Designing a minibinder against a Streptomyces DUF397 domain-containing protein

Target sequence: MSTPGRKDDLYAIDLSAAQWRKSRFSSGGNQCVEITDLPGGGVAIRDSKNPAFPALRYTAEEWDAFRKGVRSGEL

Starting minibinder, 86 residues: SLYREVVRYVVKFYEEDGKSLIKEAEENGSIGDLIAVADLFLERFLKKYPPKSSEYEYEYKNYAIDIFMKMFASPKMRREYKKLAQ

Computed backbone of the complex, before any changes:
Amino acid sequence: MSTPGRKDDLYAIDLSAAQWRKSRFSSGGNQCVEITDLPGGGVAIRDSKNPAFPALRYTAEEWDAFRKGVRSGEL
Amino acid sequence: SLYREVVRYVVKFYEEDGKSLIKEAEENGSIGDLIAVADLFLERFLKKYPPKSSEYEYEYKNYAIDIFMKMFASPKMRREYKKLAQ
Repeated sequence: MSTPGRKDDLYAIDLSAAQWRKSRFSSGGNQCVEITDLPGGGVAIRDSKNPAFPALRYTAEEWDAFRKGVRSGEL
Repeated sequence: SLYREVVRYVVKFYEEDGKSLIKEAEENGSIGDLIAVADLFLERFLKKYPPKSSEYEYEYKNYAIDIFMKMFASPKMRREYKKLAQ
């Protein structure tokens, strides 16, 4: 497999200047998930209430598989 | 087991709310809106299955989110998913 942006490589990316956006369901200080795009098409996901904790990072391949699974509607 | 509870809850969530939210997110064309569906899943899951303590909360949230993401991304997990939902 020759997929660039392997998981370990994702965690080397500096997110200090990342532009995080909130989920539109976040309000009033409850659970608050934020997302930013990664180079190569992956995503990082963080808990905005605990930004000092490491964000989860997903490769473009993982993110694409998730989108396809959700869109299939065949649950 | 926690695995089975997450799986059953993902099915329930999808059937009750998720279909319309996914369709709306798809029509708006934003990848960020699909993560909003995951955020709502997490909120409702934690309400029903709260973590044992605040010390554990971060790992518990990550575990639930990662299982949610993998359930949709893995054909093997989807087969197990359908069995548990019957």

The site on this DUF397 protein combines a helix bearing Trp63, Phe66 and Val70 with strands bearing Val33, Ile35, Ile45, Leu56 and Tyr58. The target's loops add Arg24, Phe25, Phe53, Pro54 and the terminal Leu75. The binder meets this surface with four helices and the loop joining the first two. All structures and binding outcomes here are computed, not measured. Each trial alters the running best and is compared with it, and residues belong to the binder unless identified as the target's.

Trial 1. Glu24Trp + Val37Met gives a poorer predicted binder than the starting design. Glu24, in helix 1, only grazes target Arg24, and Val37, in helix 2, makes no consistent contact. The variant cannot be placed reliably on the target. Both side chains grow, but such sparse contacts do not explain the loss or show which substitution causes it.

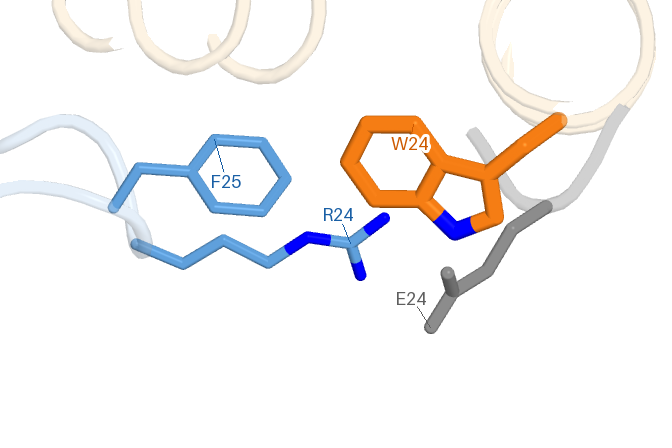
Glu24Trp near target Arg24 and Phe25, with the old side chain gray, the new one orange and target residues blue. Throughout, dashed lines are the polar contacts of just the one model drawn; some don't hold up in repeat predictions, and the text doesn't count them.

Trial 2. Phe72Met makes a better predicted binder and becomes the running best. In helix 3, Phe72 lies against target Phe66, Val70 and Leu75. Methionine keeps the contacts with target Phe66 and Val70, while Arg78 gains a hydrogen bond to the backbone of target Glu74. A flexible hydrophobic chain may settle against the target helix more easily than a rigid ring.

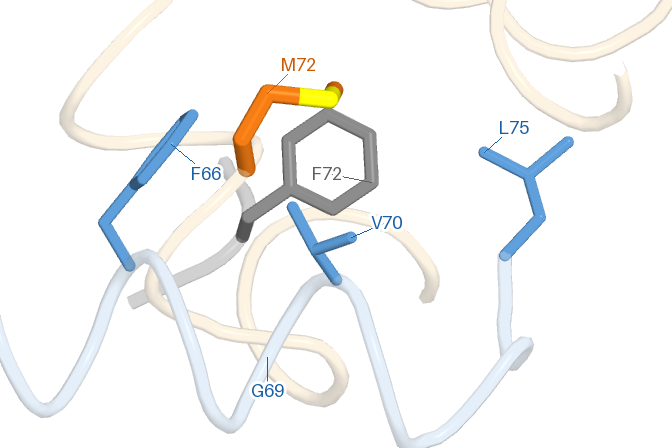
Phe72Met with target Phe66, Val70 and Leu75.

Trial 3. With Glu15Val + Asp39Ile, the design is a far poorer predicted binder. Glu15, in helix 1, scarcely reaches target Leu75, whereas Asp39, in helix 2, rests against target Cys32 and Val33 and hydrogen-bonds to the latter's backbone. No dependable complex emerges for the variant. Isoleucine's side chain cannot accept that bond, a plausible cause, although the two substitutions are not separated.

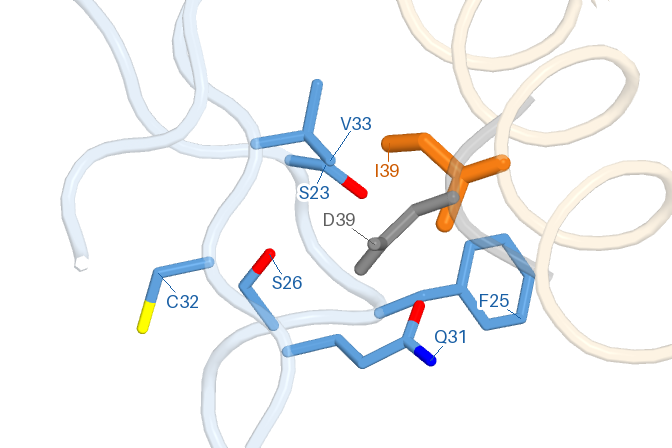
Asp39Ile with target Ser26, Cys32 and Val33.

Trial 4. Asp39His + Met69Tyr also yields a far poorer predicted binder, whose position on the target is uncertain. Met69, in helix 3, nestles among target Ile45, Tyr58, Trp63 and Phe66. Tyrosine brings a ring and a hydroxyl to this largely aromatic cluster, while histidine replaces the carboxylate that binds the backbone of target Val33. Either change could contribute.

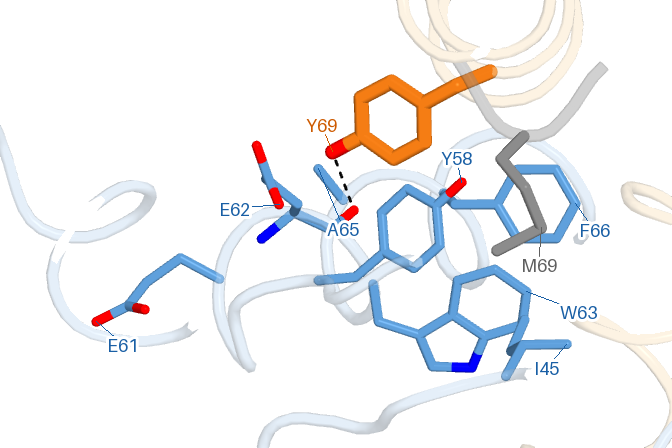
Met69Tyr among target Ile45, Tyr58, Trp63 and Phe66.

Trial 5. The Asp66Leu variant is a much poorer predicted binder. Asp66, in helix 3, hydrogen-bonds to target Tyr58, and with leucine there the binder has no well-defined placement. Leucine is similarly branched but nonpolar, so the loss probably reflects the removal of the tyrosine's polar partner.

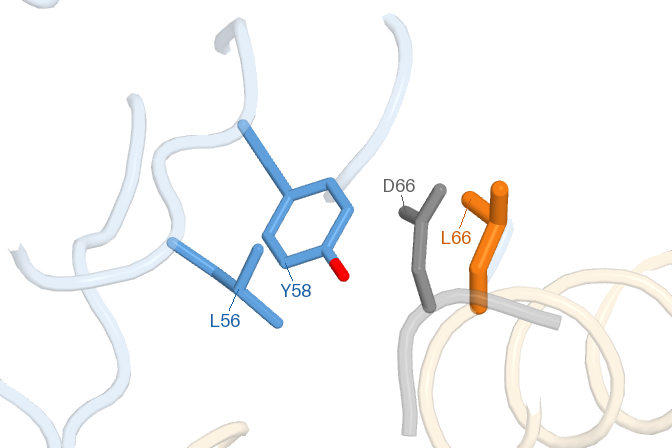
Asp66Leu beside target Leu56 and Tyr58.

Trial 6. Asp66Pro likewise produces a far poorer predicted binder, with no reliable bound arrangement. Proline cannot supply the hydrogen bond to target Tyr58, and because it lacks a backbone amide hydrogen it may also disturb helix 3. The missing carboxylate is the simplest explanation common to proline and leucine.

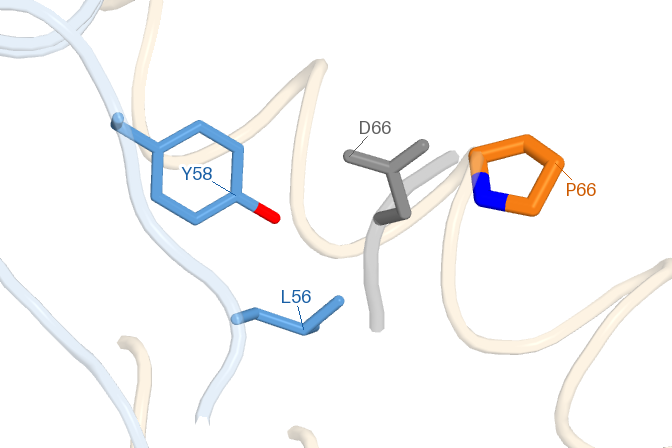
Asp66Pro beside target Leu56 and Tyr58.

Trial 7. Arg78Val leaves predicted binding about the same and is not carried forward. Arg78, in helix 4, touches target Leu75 and hydrogen-bonds to the backbone of target Glu74. Valine keeps the packing but loses the bond, and Lys82 gains one to the backbone of target Leu75. One polar contact may compensate for the other.

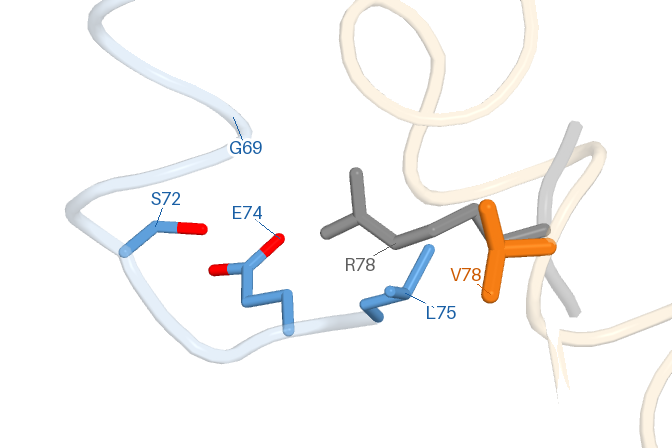
Arg78Val near target Glu74 and Leu75.

Trial 8. Pro75Asp results in a far poorer predicted binder. Pro75, in helix 4, only brushes target Glu74, and the variant's placement is unresolved, so contacts explain little. Aspartate might repel that glutamate, or proline's restricted backbone might help to position the helix.

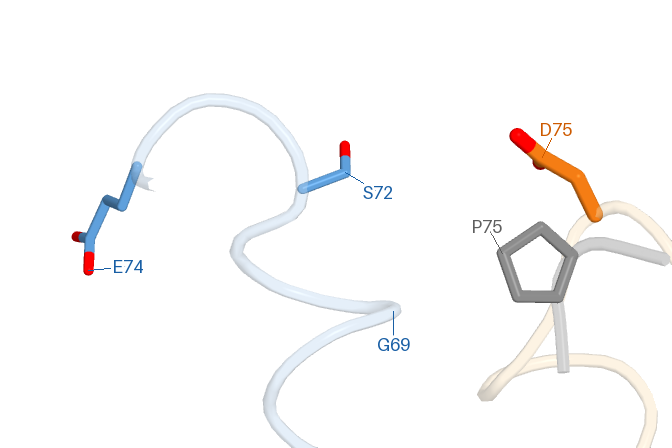
Pro75Asp near target Ser72 and Glu74.

Trial 9. Ile35Thr + Asp39Leu is a much poorer predicted binder, for which no trustworthy complex is obtained. The binder's Ile35, in helix 2, sits against target Ser23, Val33 and Ile35, and threonine offers these residues less nonpolar surface. Leucine at 39 gives up the hydrogen bond to target Val33. Every variant lacking Asp39 has fared badly, which suggests that it matters, though each carries a second substitution.

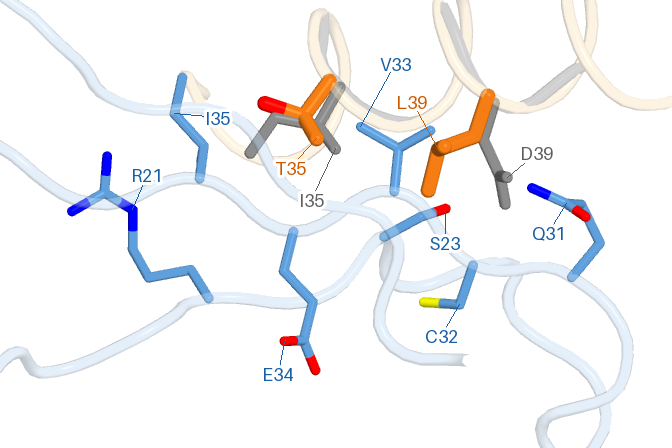
Ile35Thr + Asp39Leu with target Ser23, Cys32, Val33 and Ile35.

Trial 10. Tyr58Leu + Met72Leu gives a far poorer predicted binder with no settled position on the target. The binder's Tyr58, in helix 3, lies against target Phe53 and Pro54 and hydrogen-bonds to the proline's backbone. Leucine has neither its ring nor its hydroxyl. At 72, a branched chain may fit target Phe66 and Val70 less well than methionine, but the two effects cannot be told apart.

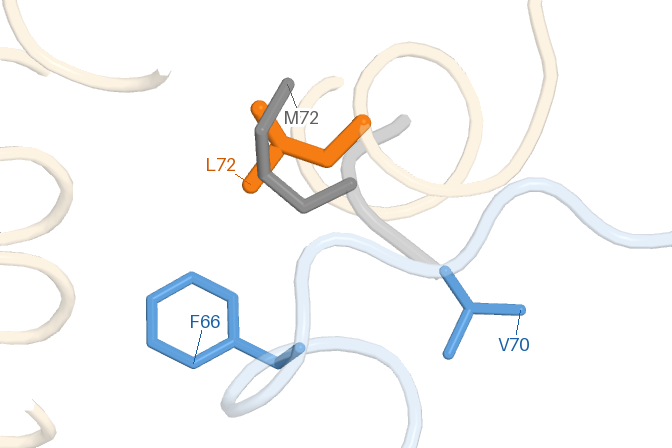
Met72Leu with target Phe66 and Val70.

Trial 11. The pair Val11Met + Asp66Leu makes a far poorer predicted binder, again without a reliable complex. Val11, in helix 1, has only marginal contact with target Leu75. Asp66Leu, which removes the bond to target Tyr58, causes a large loss alone, and methionine at 11 does not rescue it.

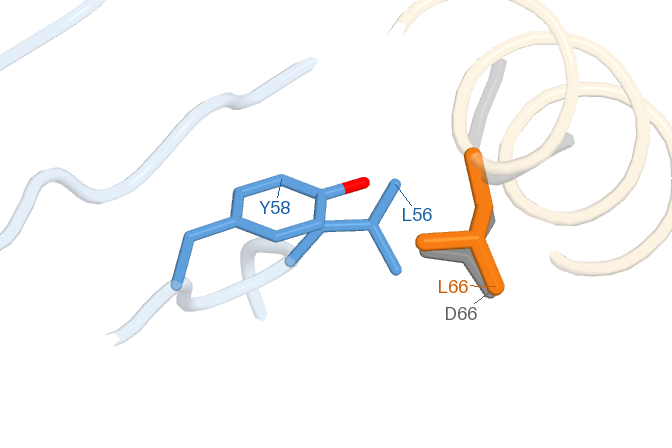
Asp66Leu with target Leu56 and Tyr58.

Trial 12. After Asp33Tyr, the design is a much poorer predicted binder. Asp33, in the loop before helix 2, lies against target Arg24 and forms a salt bridge with it. The tyrosine's contacts cannot be assigned with confidence, but a bulky neutral ring would forfeit the charge pairing and might crowd the loop.

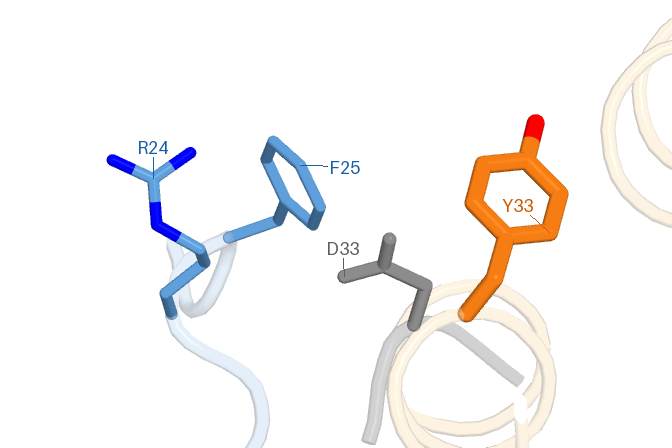
Asp33Tyr beside target Arg24 and Phe25.

Trial 13. Asn62Lys is a poorer predicted binder. Asn62, in helix 3, rests on target Leu56, while the variant's bound geometry is uncertain. A long, positively charged side chain may be hard to accommodate beside this nonpolar strand residue.

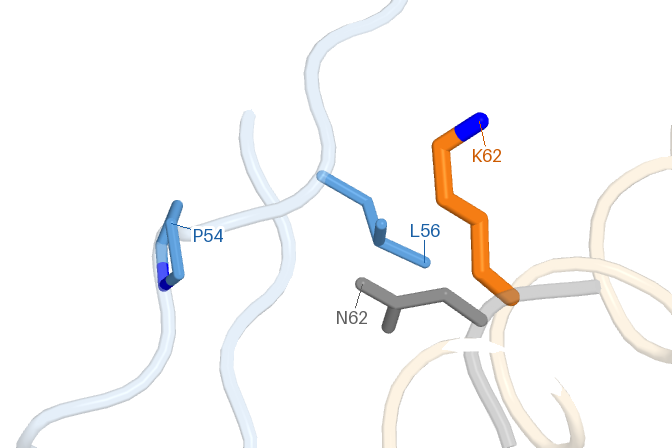
Asn62Lys near target Pro54 and Leu56.

Trial 14. Ser30Leu produces a far better predicted binder and joins Phe72Met in the running best. Ser30, in the loop after helix 1, has no lasting contact with the target, whereas leucine packs against target Phe25. Covering that ring with a nonpolar side chain is the likely benefit. Other contacts shift too: Lys19 reaches target Leu75, Ile31 trades target Trp63 for target Val70 and Arg71, and Ile22 and Asp33 lose their packing against target Val70 and Arg24, respectively.

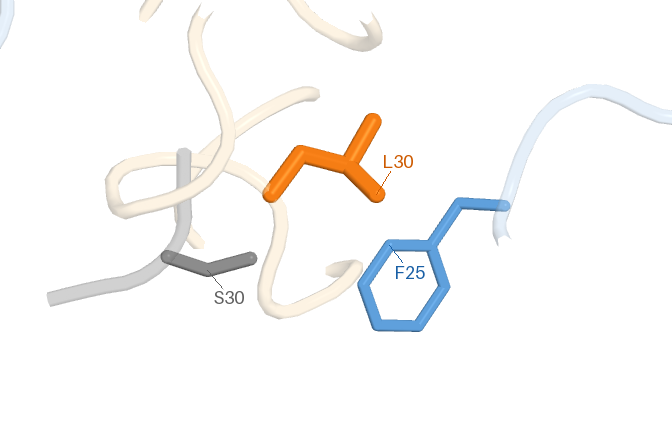
Ser30Leu beside target Phe25.

Trial 15. Asn62Ser gives a poorer predicted binder than the new running best. Asn62 now contacts target Phe53 and Leu56 and hydrogen-bonds to the backbone of target Pro54. Serine keeps only a faint touch on target Leu56, although the binder's Tyr58 regains its packing and hydrogen bond with target Pro54. Together with the lysine result, this suggests that asparagine has a suitable reach and polarity here.

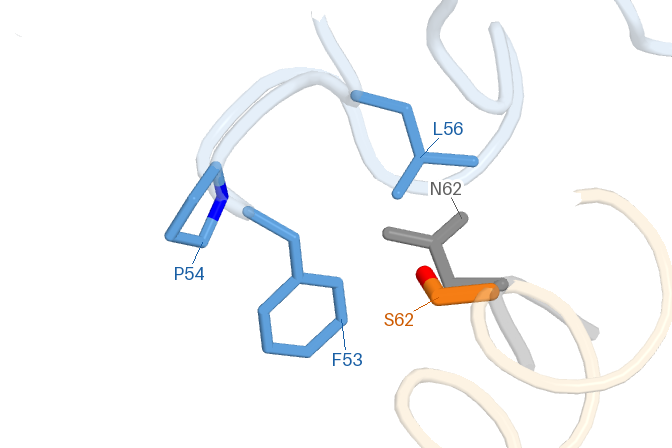
Asn62Ser with target Phe53, Pro54 and Leu56.

Trial 16. With Ile22Leu + Ala38Leu, the design is a better predicted binder, and both substitutions enter the running best. In helix 1, Ile22 only skims target Val70 and Gly73, while leucine packs against target Gly73 and Leu75. In helix 2, Ala38 meets just target Val33, and leucine extends to target Trp63 and Phe66 as well. Fuller hydrophobic packing probably explains the gain, though neither substitution is tested alone.

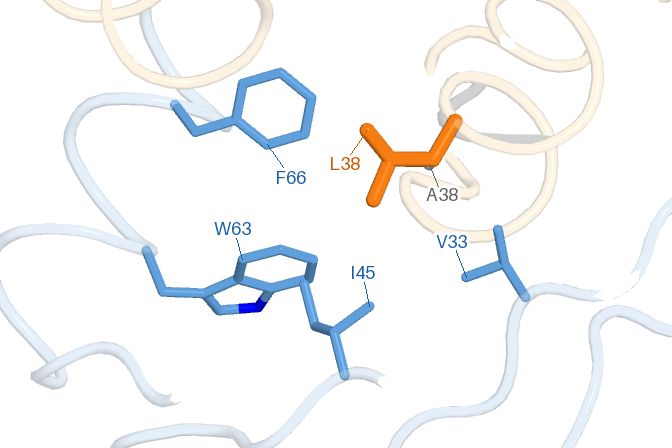
Ala38Leu among target Val33, Ile45, Trp63 and Phe66.

Trial 17. Leu22Thr + Asn62Val yields a poorer predicted binder. The shorter threonine hardly reaches target Gly73 and Leu75, against which leucine packs. Valine at 62 retains target Leu56 but loses target Phe53 and the hydrogen bond to target Pro54. Both positions give up contacts, so either may account for the decline.

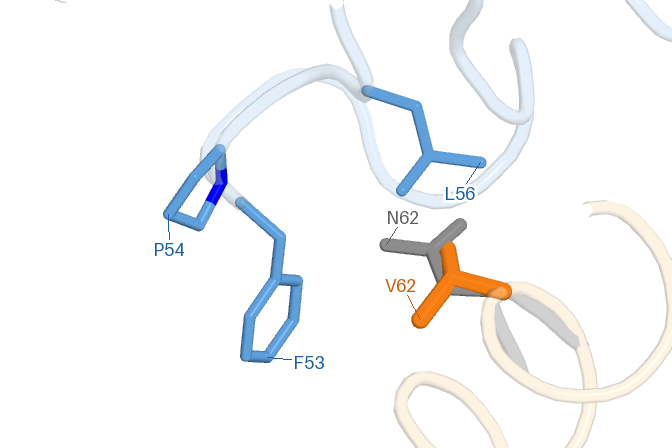
Asn62Val with target Phe53, Pro54 and Leu56.

Trial 18. The Glu59Leu variant is a far poorer predicted binder and cannot be positioned with confidence. Glu59, in helix 3, leans on target Phe53 without any salt bridge or hydrogen bond to the target. Leucine could in principle pack against that ring too, so the contacts do not explain so large a loss.

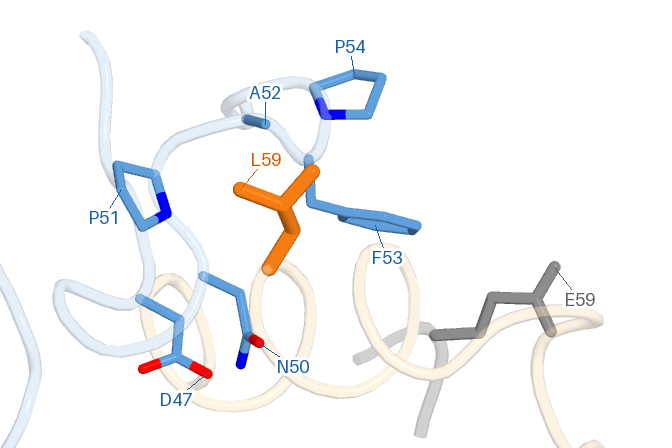
Glu59Leu near target Asn50, Phe53 and Pro54.

Trial 19. Leu34Asp + Met69Tyr makes a poorer predicted binder and is set aside. Leu34, in helix 2, spans target Trp63, Phe66, Arg67 and Val70; aspartate keeps only the tryptophan and forms a salt bridge with target Arg21. Tyr69 loses target Ile45 but stays in the aromatic cluster and hydrogen-bonds to the backbones of target Glu62 and Trp63. Nearby, Gly29 and Asp33 gain polar contacts with target Arg24, Asp33 leaves target Ser23 and Phe25, and Leu38 leaves target Val33. The new polar bonds apparently do not repay the lost packing, though each substitution's share is unknown.

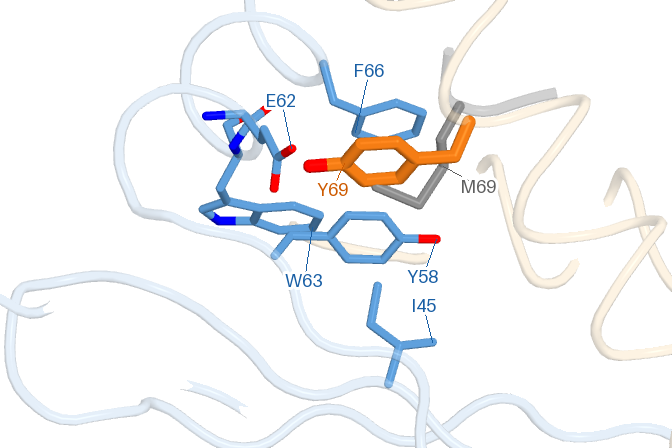
Met69Tyr among target Ile45, Tyr58, Glu62, Trp63 and Phe66.

The best design of the series carries Ile22Leu + Ser30Leu + Ala38Leu + Phe72Met and is a far better predicted binder than the start, with a confidently modelled interface.

Final sequence: SLYREVVRYVVKFYEEDGKSLLKEAEENGLIGDLIAVLDLFLERFLKKYPPKSSEYEYEYKNYAIDIFMKMMASPKMRREYKKLAQ

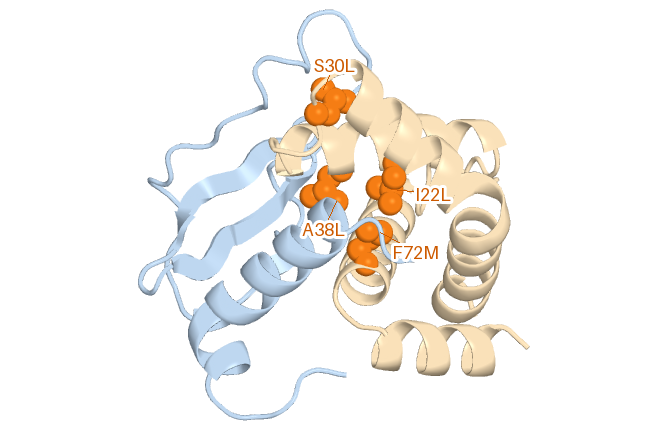
The final complex, with the target pale blue, the binder pale orange and side chains that differ from the start as orange spheres.

Against this target, the predictions favor a broad hydrophobic face. Leu34, Leu38, Met69 and Met72 cover the target helix around Trp63, Phe66 and Val70, with methionine preferred to phenylalanine at 72. Ile35 lies on the target's strands, and Leu22 reaches its terminal Leu75. The clearest single gain comes from leucine at 30, against target Phe25.

The predictions also favor short polar side chains with specific partners: Asp66 for target Tyr58, Asn62 for the backbone of target Pro54, and Asp33 for the target loop from Ser23 to Phe25. Asp39, which binds the backbone of target Cys32 and Val33, probably belongs with them, although its evidence comes only from paired substitutions. Position 78 tolerates valine in place of arginine. The changes to avoid are replacing these aspartates with nonpolar or aromatic residues, lengthening or shortening Asn62 and, less certainly, putting polar residues at 22, 34 or 35. Glu59 and Pro75 are also best retained, even though their modest contacts do not reveal why.